# A nanobody against a Clostridiaceae DUF3805 protein

A helix-borne phenylalanine marked this site on a DUF3805 domain-containing protein from a Clostridiaceae bacterium, and several CDR3 side chains of the starting nanobody gathered around it. All structures and outcomes here came from computational prediction, not from experiment.

Target sequence: MVTFFSPDDEGFRSNVNILVDGGIGEHFTLDEYADLAIEELSSFIENFEQIDFDEFETDNWKGYYIIYTGTYSEYELAWAQVFFMENDNVYIITFASTIDKYEVYISDAEFIAENLVLE

Starting nanobody: QVQLVESGGGLVQAGGSLRLSCAASGRLILVNAMGWFRQAPGKEREFVAAIDLNDGGTYYADSVKGRFTISRDNAKNTVYLQMNSLKPEDTAVYYCAAELVLGPYVPDPGAYAYWGQGTQVTVSS

The predicted pose of the binder on its target:
Amino acid sequence: MVTFFSPDDEGFRSNVNILVDGGIGEHFTLDEYADLAIEELSSFIENFEQIDFDEFETDNWKGYYIIYTGTYSEYELAWAQVFFMENDNVYIITFASTIDKYEVYISDAEFIAENLVLE
Amino acid sequence: QVQLVESGGGLVQAGGSLRLSCAASGRLILVNAMGWFRQAPGKEREFVAAIDLNDGGTYYADSVKGRFTISRDNAKNTVYLQMNSLKPEDTAVYYCAAELVLGPYVPDPGAYAYWGQGTQVTVSS
Repeated sequence: MVTFFSPDDEGFRSNVNILVDGGIGEHFTLDEYADLAIEELSSFIENFEQIDFDEFETDNWKGYYIIYTGTYSEYELAWAQVFFMENDNVYIITFASTIDKYEVYISDAEFIAENLVLE
Repeated sequence: QVQLVESGGGLVQAGGSLRLSCAASGRLILVNAMGWFRQAPGKEREFVAAIDLNDGGTYYADSVKGRFTISRDNAKNTVYLQMNSLKPEDTAVYYCAAELVLGPYVPDPGAYAYWGQGTQVTVSS
């Protein structure tokens, strides 16, 4: 699922994406998954820089968040991701934005993540 | 490391059909979509088709719309490209690729972290 925050008028549109990696808990703890995910991201993203990483808890779920920057295609981007696990599935909520628009939309992305309810 | 393995390439007469398969040799993490690119001799690699692994949405290059169909099995580890009404200009090495969840920009080869070694498709006149 993808939600765009910006008008479609120039290159990269800030967005939030939700991904479900199924069956992960049969093989990994959430801590192990986060380590693998960070390794994969750091290997793939050109000019990768980890800005922050810590535990994160909402009324609805508990997990980790990571904030990082780098080059994607031709854009200089910032990402904020959260990871949490339910029923062996890892849920990843990814906010992506150009660095200059990060603070414009990050609060909207945080609201979506904090209010996600698993049914 | 996860590897993508293509199969189903070969030689076919113009107007004919081929079905390509791509299977992952391990568990893919952070993968949003899988798709196909192709590269003809002396040309740059170009997007062909992709399928979003979460909602099943499909994307096609204009040059293949209506002739090629991308699909996947229920396990999400295998995707298929059904190629119908093949033309000599479809001759290329076809690469399977997997996109990470870093932004919804499916046609850009720079968004794909995993690549197969490619399978040759040759369409004779």

Numbering ran sequentially along each chain, without an antibody scheme. Every change was made in the binder, and each variant was compared with the template, the best design up to that point.

## CDR1 and the helical face

The first variant, Ile29Gln, replaced a CDR1 side chain resting on the target's Tyr33 and Leu36. It was predicted to bind far more weakly. No reliable pose emerged, perhaps because a polar amide suited this hydrophobic patch poorly.

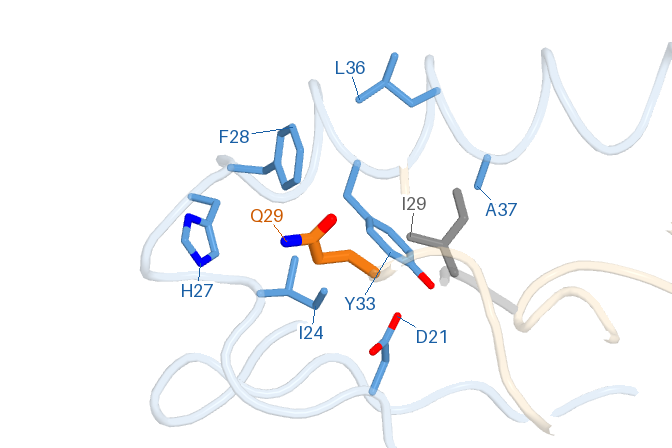
Ile29Gln near target Tyr33 and Leu36, with the old side chain gray, the new one orange and target residues blue. Dashes in these pictures mark polar contacts in a single prediction; only those that persist from model to model count as bonds in the text.

Val31Tyr enlarged a CDR1 residue that only grazed target Leu19. Predicted binding was essentially unchanged, and the template stayed. The tyrosine hydrogen-bonded to target Glu40, but the added contact brought no evident gain.

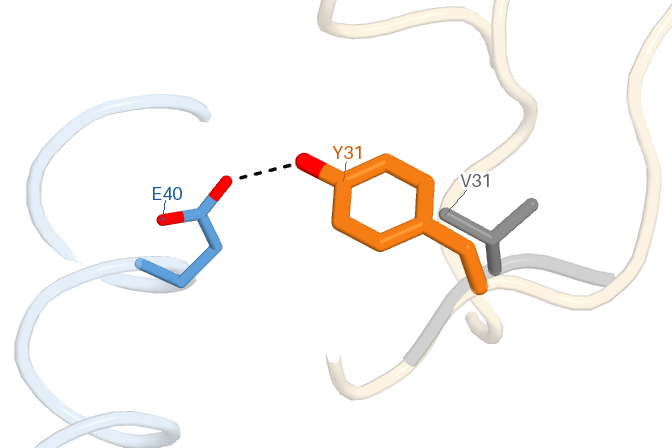
Val31Tyr beside target Glu40.

Leu100Tyr and Tyr114Trp were combined in CDR3, where the leucine lay against target Phe44 and the tyrosine hydrogen-bonded to target Glu40. The pair was computed to be highly unfavorable. The model could not place this binder with confidence; either larger ring may have crowded the helix.

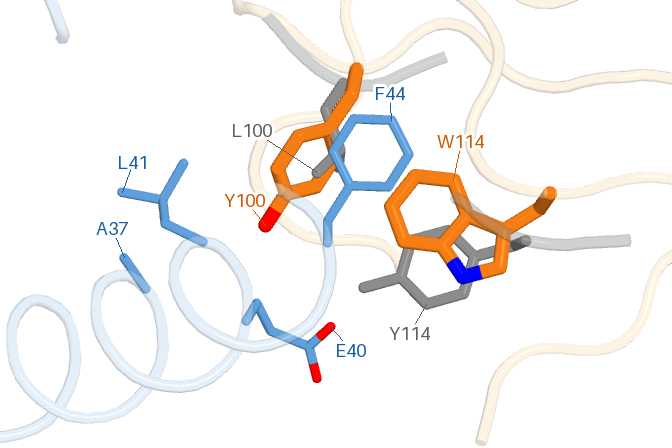
Leu100Tyr and Tyr114Trp near target Glu40 and Phe44.

Next came Arg27His in CDR1 with Tyr105Phe in CDR3. The arginine touched target Ile24 and hydrogen-bonded to the Gly22 backbone, while the tyrosine brushed target Tyr72. This variant was expected to be a stronger binder and became the template. The histidine settled against the target's own His27 and Phe28, and binder Phe105 made no steady contact. Ring-to-ring packing may have helped, though neither change was tested alone.

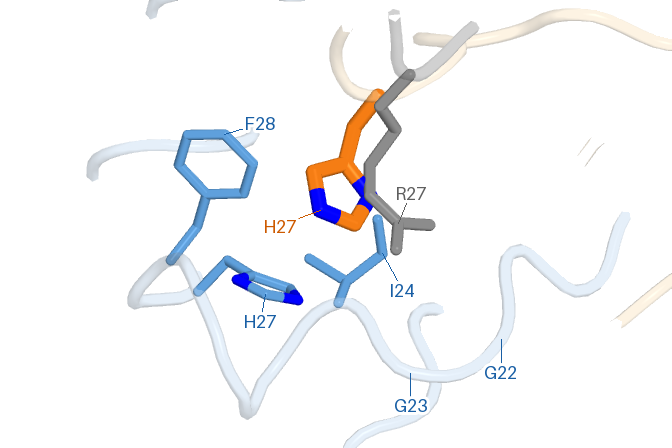
Arg27His near target Ile24, His27 and Phe28.

## The strands and the edge of the helix

Gly103Val added a side chain in CDR3 where glycine had scarcely reached target Asn15. The change was computed to be neutral and was not kept. Valine met the target's Phe12 and Tyr72 while binder Leu102 lost Tyr72, possibly an even trade.

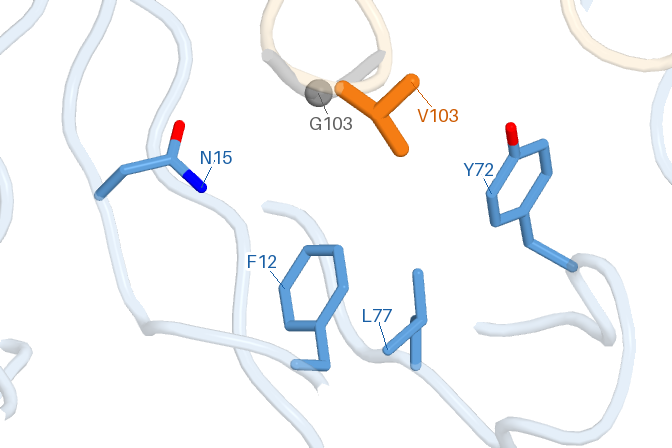
Gly103Val among target Phe12, Asn15 and Tyr72.

Asn54Trp was paired with Tyr114Lys. The CDR2 asparagine touched target Leu19 and hydrogen-bonded to the Val20 backbone; the tyrosine bonded to target Glu40. A much weaker binder was expected, and no dependable pose was found. Both hydrogen bonds were at risk, and lysine's potential to pair with glutamate did not rescue the combination.

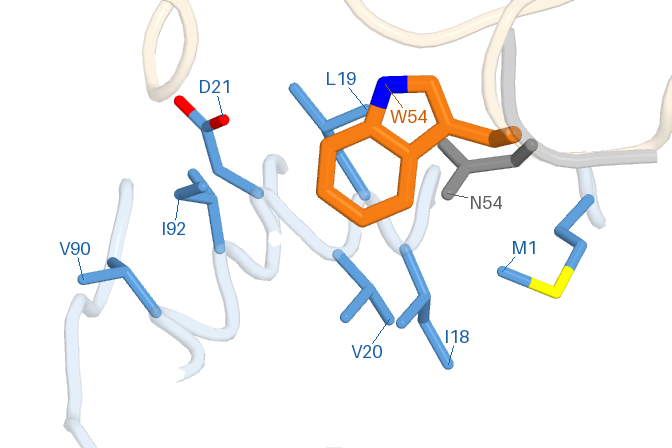
Asn54Trp near target Leu19 and Val20, with the variant laid onto the earlier design's pose.

Val31Phe with Tyr114Trp altered the binder's slight contact with target Leu19 and its hydrogen bond to Glu40. The prediction was for far weaker binding. Both new residues kept those contacts, although binder Val101 lost target Asn17. The contacts did little to explain so large a drop.

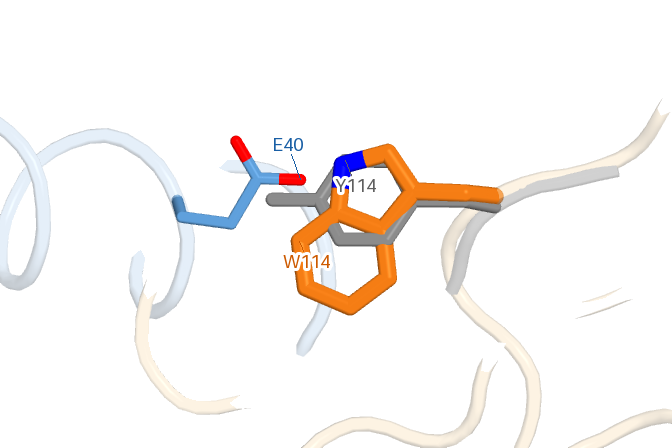
Tyr114Trp beside target Glu40.

## The hydrophobic pockets

Val31Tyr returned alongside Leu102Asn. The valine lay at the fringe of target Leu19, whereas the CDR3 leucine nestled among the target's Phe44, Ile45, Tyr68, Tyr72 and Trp79, its backbone bonded to Trp79. This pairing was computed to be strongly unfavorable. Its pose was unresolved. Since Val31Tyr had been neutral on the earlier template, the likelier cause was a polar asparagine in a largely aromatic pocket.

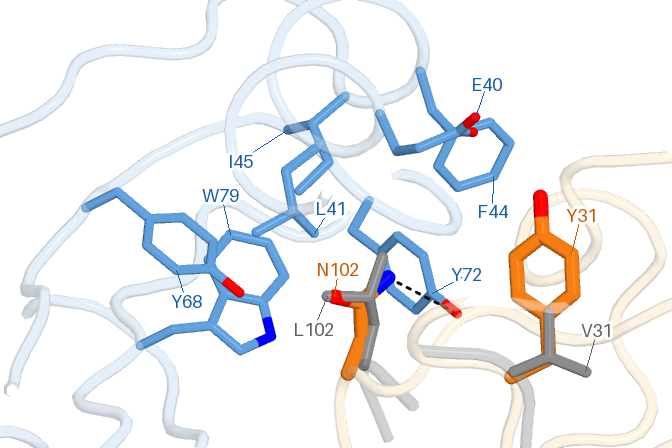
Leu102Asn and Val31Tyr with target Glu40, Phe44, Tyr68 and Trp79.

Leu30Ile and Val31Ala changed neighbors in CDR1. The leucine contacted the target's Ala37, Leu41, Phe83 and Ile92, with a backbone bond to Tyr33, and the valine skimmed Leu19. The variant was predicted to bind more weakly. Isoleucine kept most contacts but lost Phe83, perhaps because its earlier branch reached less deeply; the alanine may also have contributed.

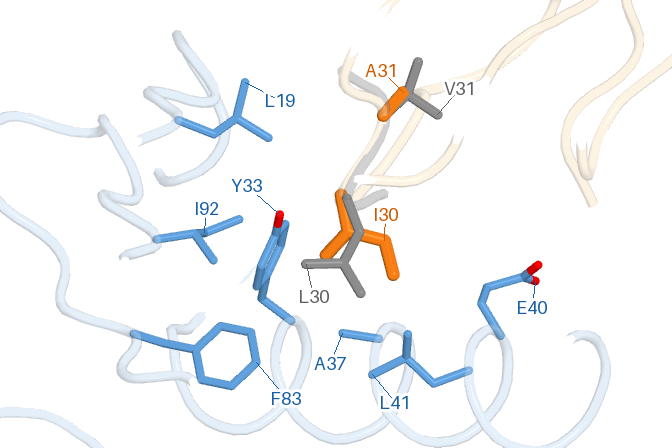
Leu30Ile and Val31Ala near target Leu19, Leu41, Phe83 and Ile92.

Val31Met put a longer, flexible chain at the same marginal contact with target Leu19. It was computed to be unfavorable. Methionine found no new partner and binder Pro104 lost target Phe12, but the cause remained unclear.

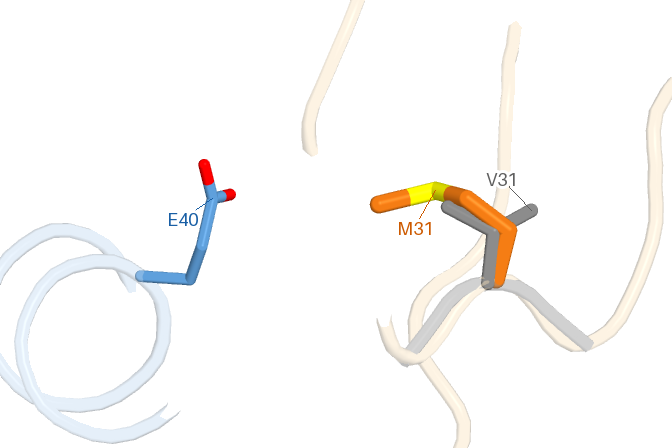
Val31Met near target Glu40.

Ile29Asn came with Pro104Met. The isoleucine now spanned the target's Tyr33, Leu36, Ala37 and Glu40, and the CDR3 proline lay on Phe4 and Phe12. The result was expected to be a far weaker binder. Methionine preserved the proline's contacts, but asparagine kept only Tyr33, again suggesting that position 29 needed a nonpolar side chain.

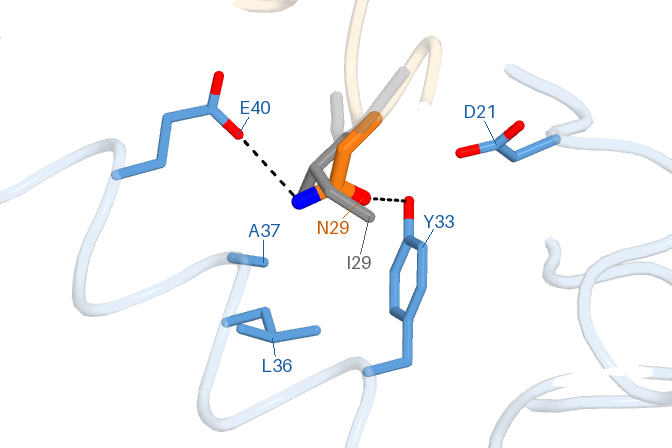
Ile29Asn beside target Tyr33, Leu36, Ala37 and Glu40.

Ile29Lys and Leu102Arg introduced positive charges at the binder's contacts with the target's Tyr33 patch and Trp79 pocket. Much weaker binding was predicted, with no credible pose. Although the target was acidic overall, these surfaces were mostly hydrophobic, and burying charge there was probably costly.

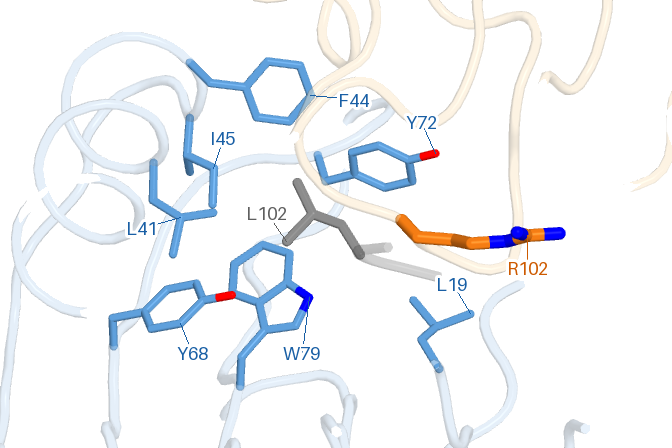
Leu102Arg among target Phe44, Ile45, Tyr68 and Trp79.

Leu30Tyr placed a ring where leucine had met the target's Ala37, Leu41, Phe83 and Ile92. This variant was predicted to bind more weakly. Tyrosine gained a hydrogen bond to target Gln81 but lost Phe83, and binder Ile29 and Val101 also shed contacts. As with isoleucine, the pocket seemed to prefer leucine's shape.

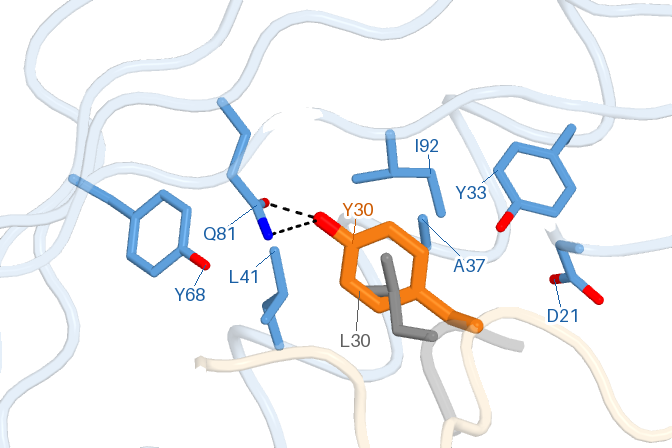
Leu30Tyr near target Ala37, Leu41, Gln81 and Ile92.

## The CDR3 turn and the rim

Pro104Thr replaced the proline lying against the target's Phe4 and Phe12. The change was computed to be favorable, and the variant became the template. Threonine touched target Tyr72 instead, and new hydrogen bonds joined the binder's Val101 backbone to Gln81, its Gly103 backbone to Asn15 and its Asp108 to Tyr72. Removing proline's constraint may have let the loop reseat, although methionine, in its paired variant, had not produced these bonds.

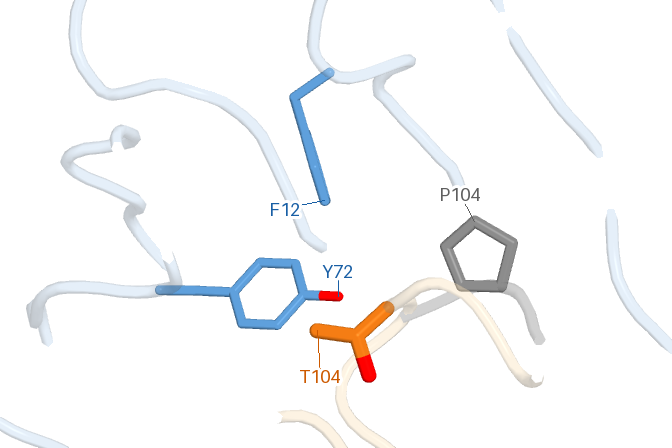
Pro104Thr near target Phe12 and Tyr72, with the old binder laid onto the new pose.

His27Arg was combined with Gly103Leu. The histidine rested on the target's His27 and Phe28, and the glycine backbone bonded to Asn15. Together they were predicted to weaken binding greatly. Arginine regained the target's Gly22 backbone, while leucine reached Phe12 and Tyr72 as the bonds to Asn15 and Gln81 disappeared. The reseated turn may have lacked room for leucine, though the reversion could share the blame.

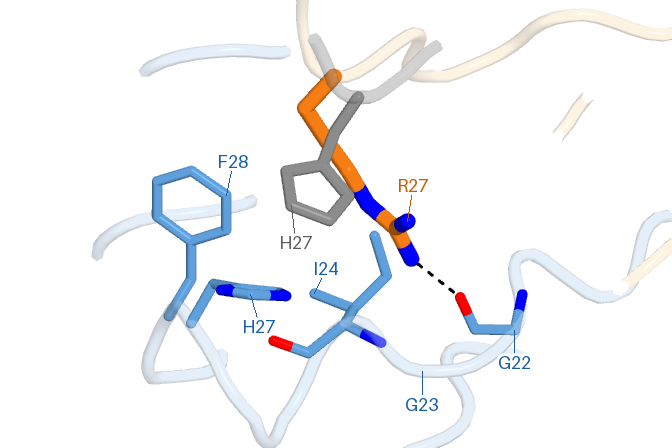
His27Arg near target Gly22, Ile24 and Phe28.

Asn32Leu changed a CDR1 residue only lightly touching the target's Asn17 and Leu19. A far weaker binder was expected. Leucine made no stable target contact, and the backbone bonds from binder Leu30 and Gly103 vanished. The asparagine may therefore have helped position both loops.

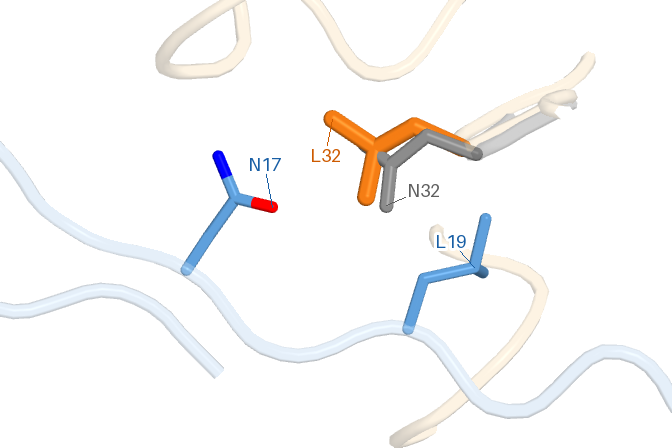
Asn32Leu near target Asn17 and Leu19.

His27Thr with Ala113Trp changed the binder's contact with the target's His27 and Phe28, and a small CDR3 residue against Phe44. The combination was computed to be very unfavorable. Threonine merely brushed target Ile24, while tryptophan covered Ser43 and Phe44, and binder Leu30 and Val101 lost backbone bonds. Either the missing ring or the added bulk could have been responsible.

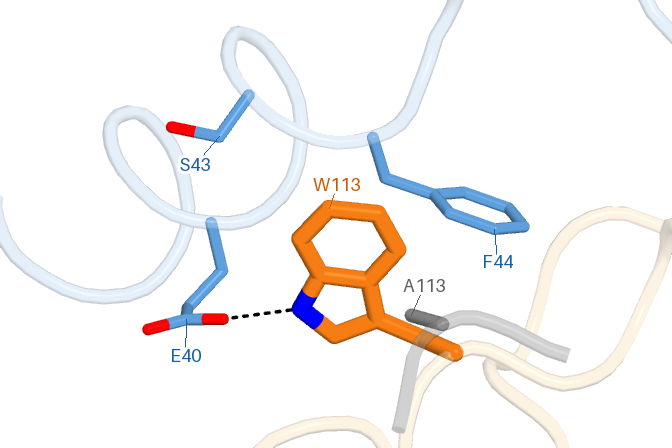
Ala113Trp beside target Ser43 and Phe44.

Leu100Tyr and Tyr112Phe altered CDR3 residues that touched target Phe44, the former firmly and the latter faintly. This variant was predicted to bind much more weakly. Phenylalanine stayed peripheral; the new tyrosine kept Phe44 and bonded to target Glu40, but binder Gly103 lost Asn15. Extra bulk at position 100 may have displaced the loop, though it was never tested alone.

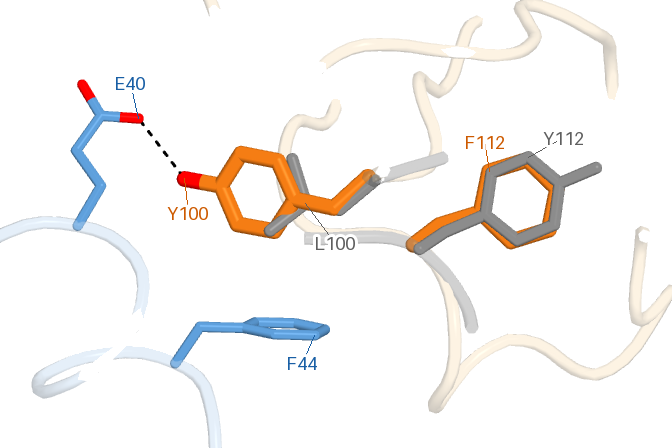
Leu100Tyr and Tyr112Phe near target Glu40 and Phe44.

## What the target favored

The best design carried Arg27His, Pro104Thr and Tyr105Phe. It was predicted to bind far more tightly than the starting nanobody, with moderate confidence in the modelled interface.

Final nanobody: QVQLVESGGGLVQAGGSLRLSCAASGHLILVNAMGWFRQAPGKEREFVAAIDLNDGGTYYADSVKGRFTISRDNAKNTVYLQMNSLKPEDTAVYYCAAELVLGTFVPDPGAYAYWGQGTQVTVSS

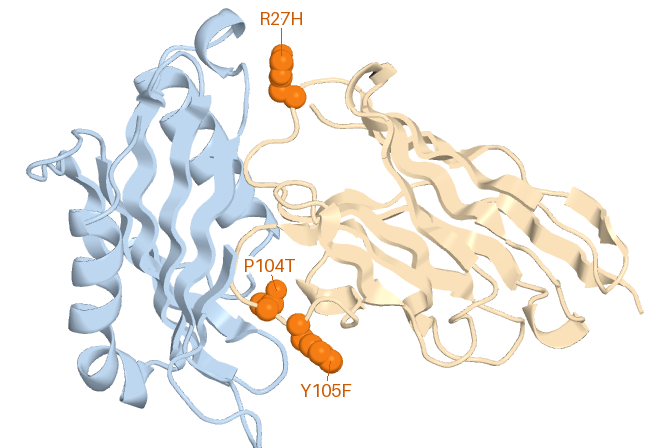
The final complex, with the target pale blue, the binder pale orange and the side chains that differ from the start as orange spheres.

The predictions favored aliphatic anchors on the binder: Ile29 on the target's Tyr33 and Leu36, Leu30 against Leu41 and Ile92, Leu100 on Phe44, and Leu102 in the Trp79 pocket. Around these, they favored binder His27 beside the target's His27 and Phe28, Tyr114 bonded to Glu40, and a Gly103–Thr104 turn that allowed backbone bonds to the target's strands. Binder Asn32 appeared worth keeping despite its slight contact, and nothing tried at position 31 improved on valine.

The predictions argued against polar or charged side chains at binder positions 29 and 102 and against reshaping Leu30. Less certainly, because those changes came in pairs, they also disfavored larger aromatics at binder positions 54, 100, 113 and 114.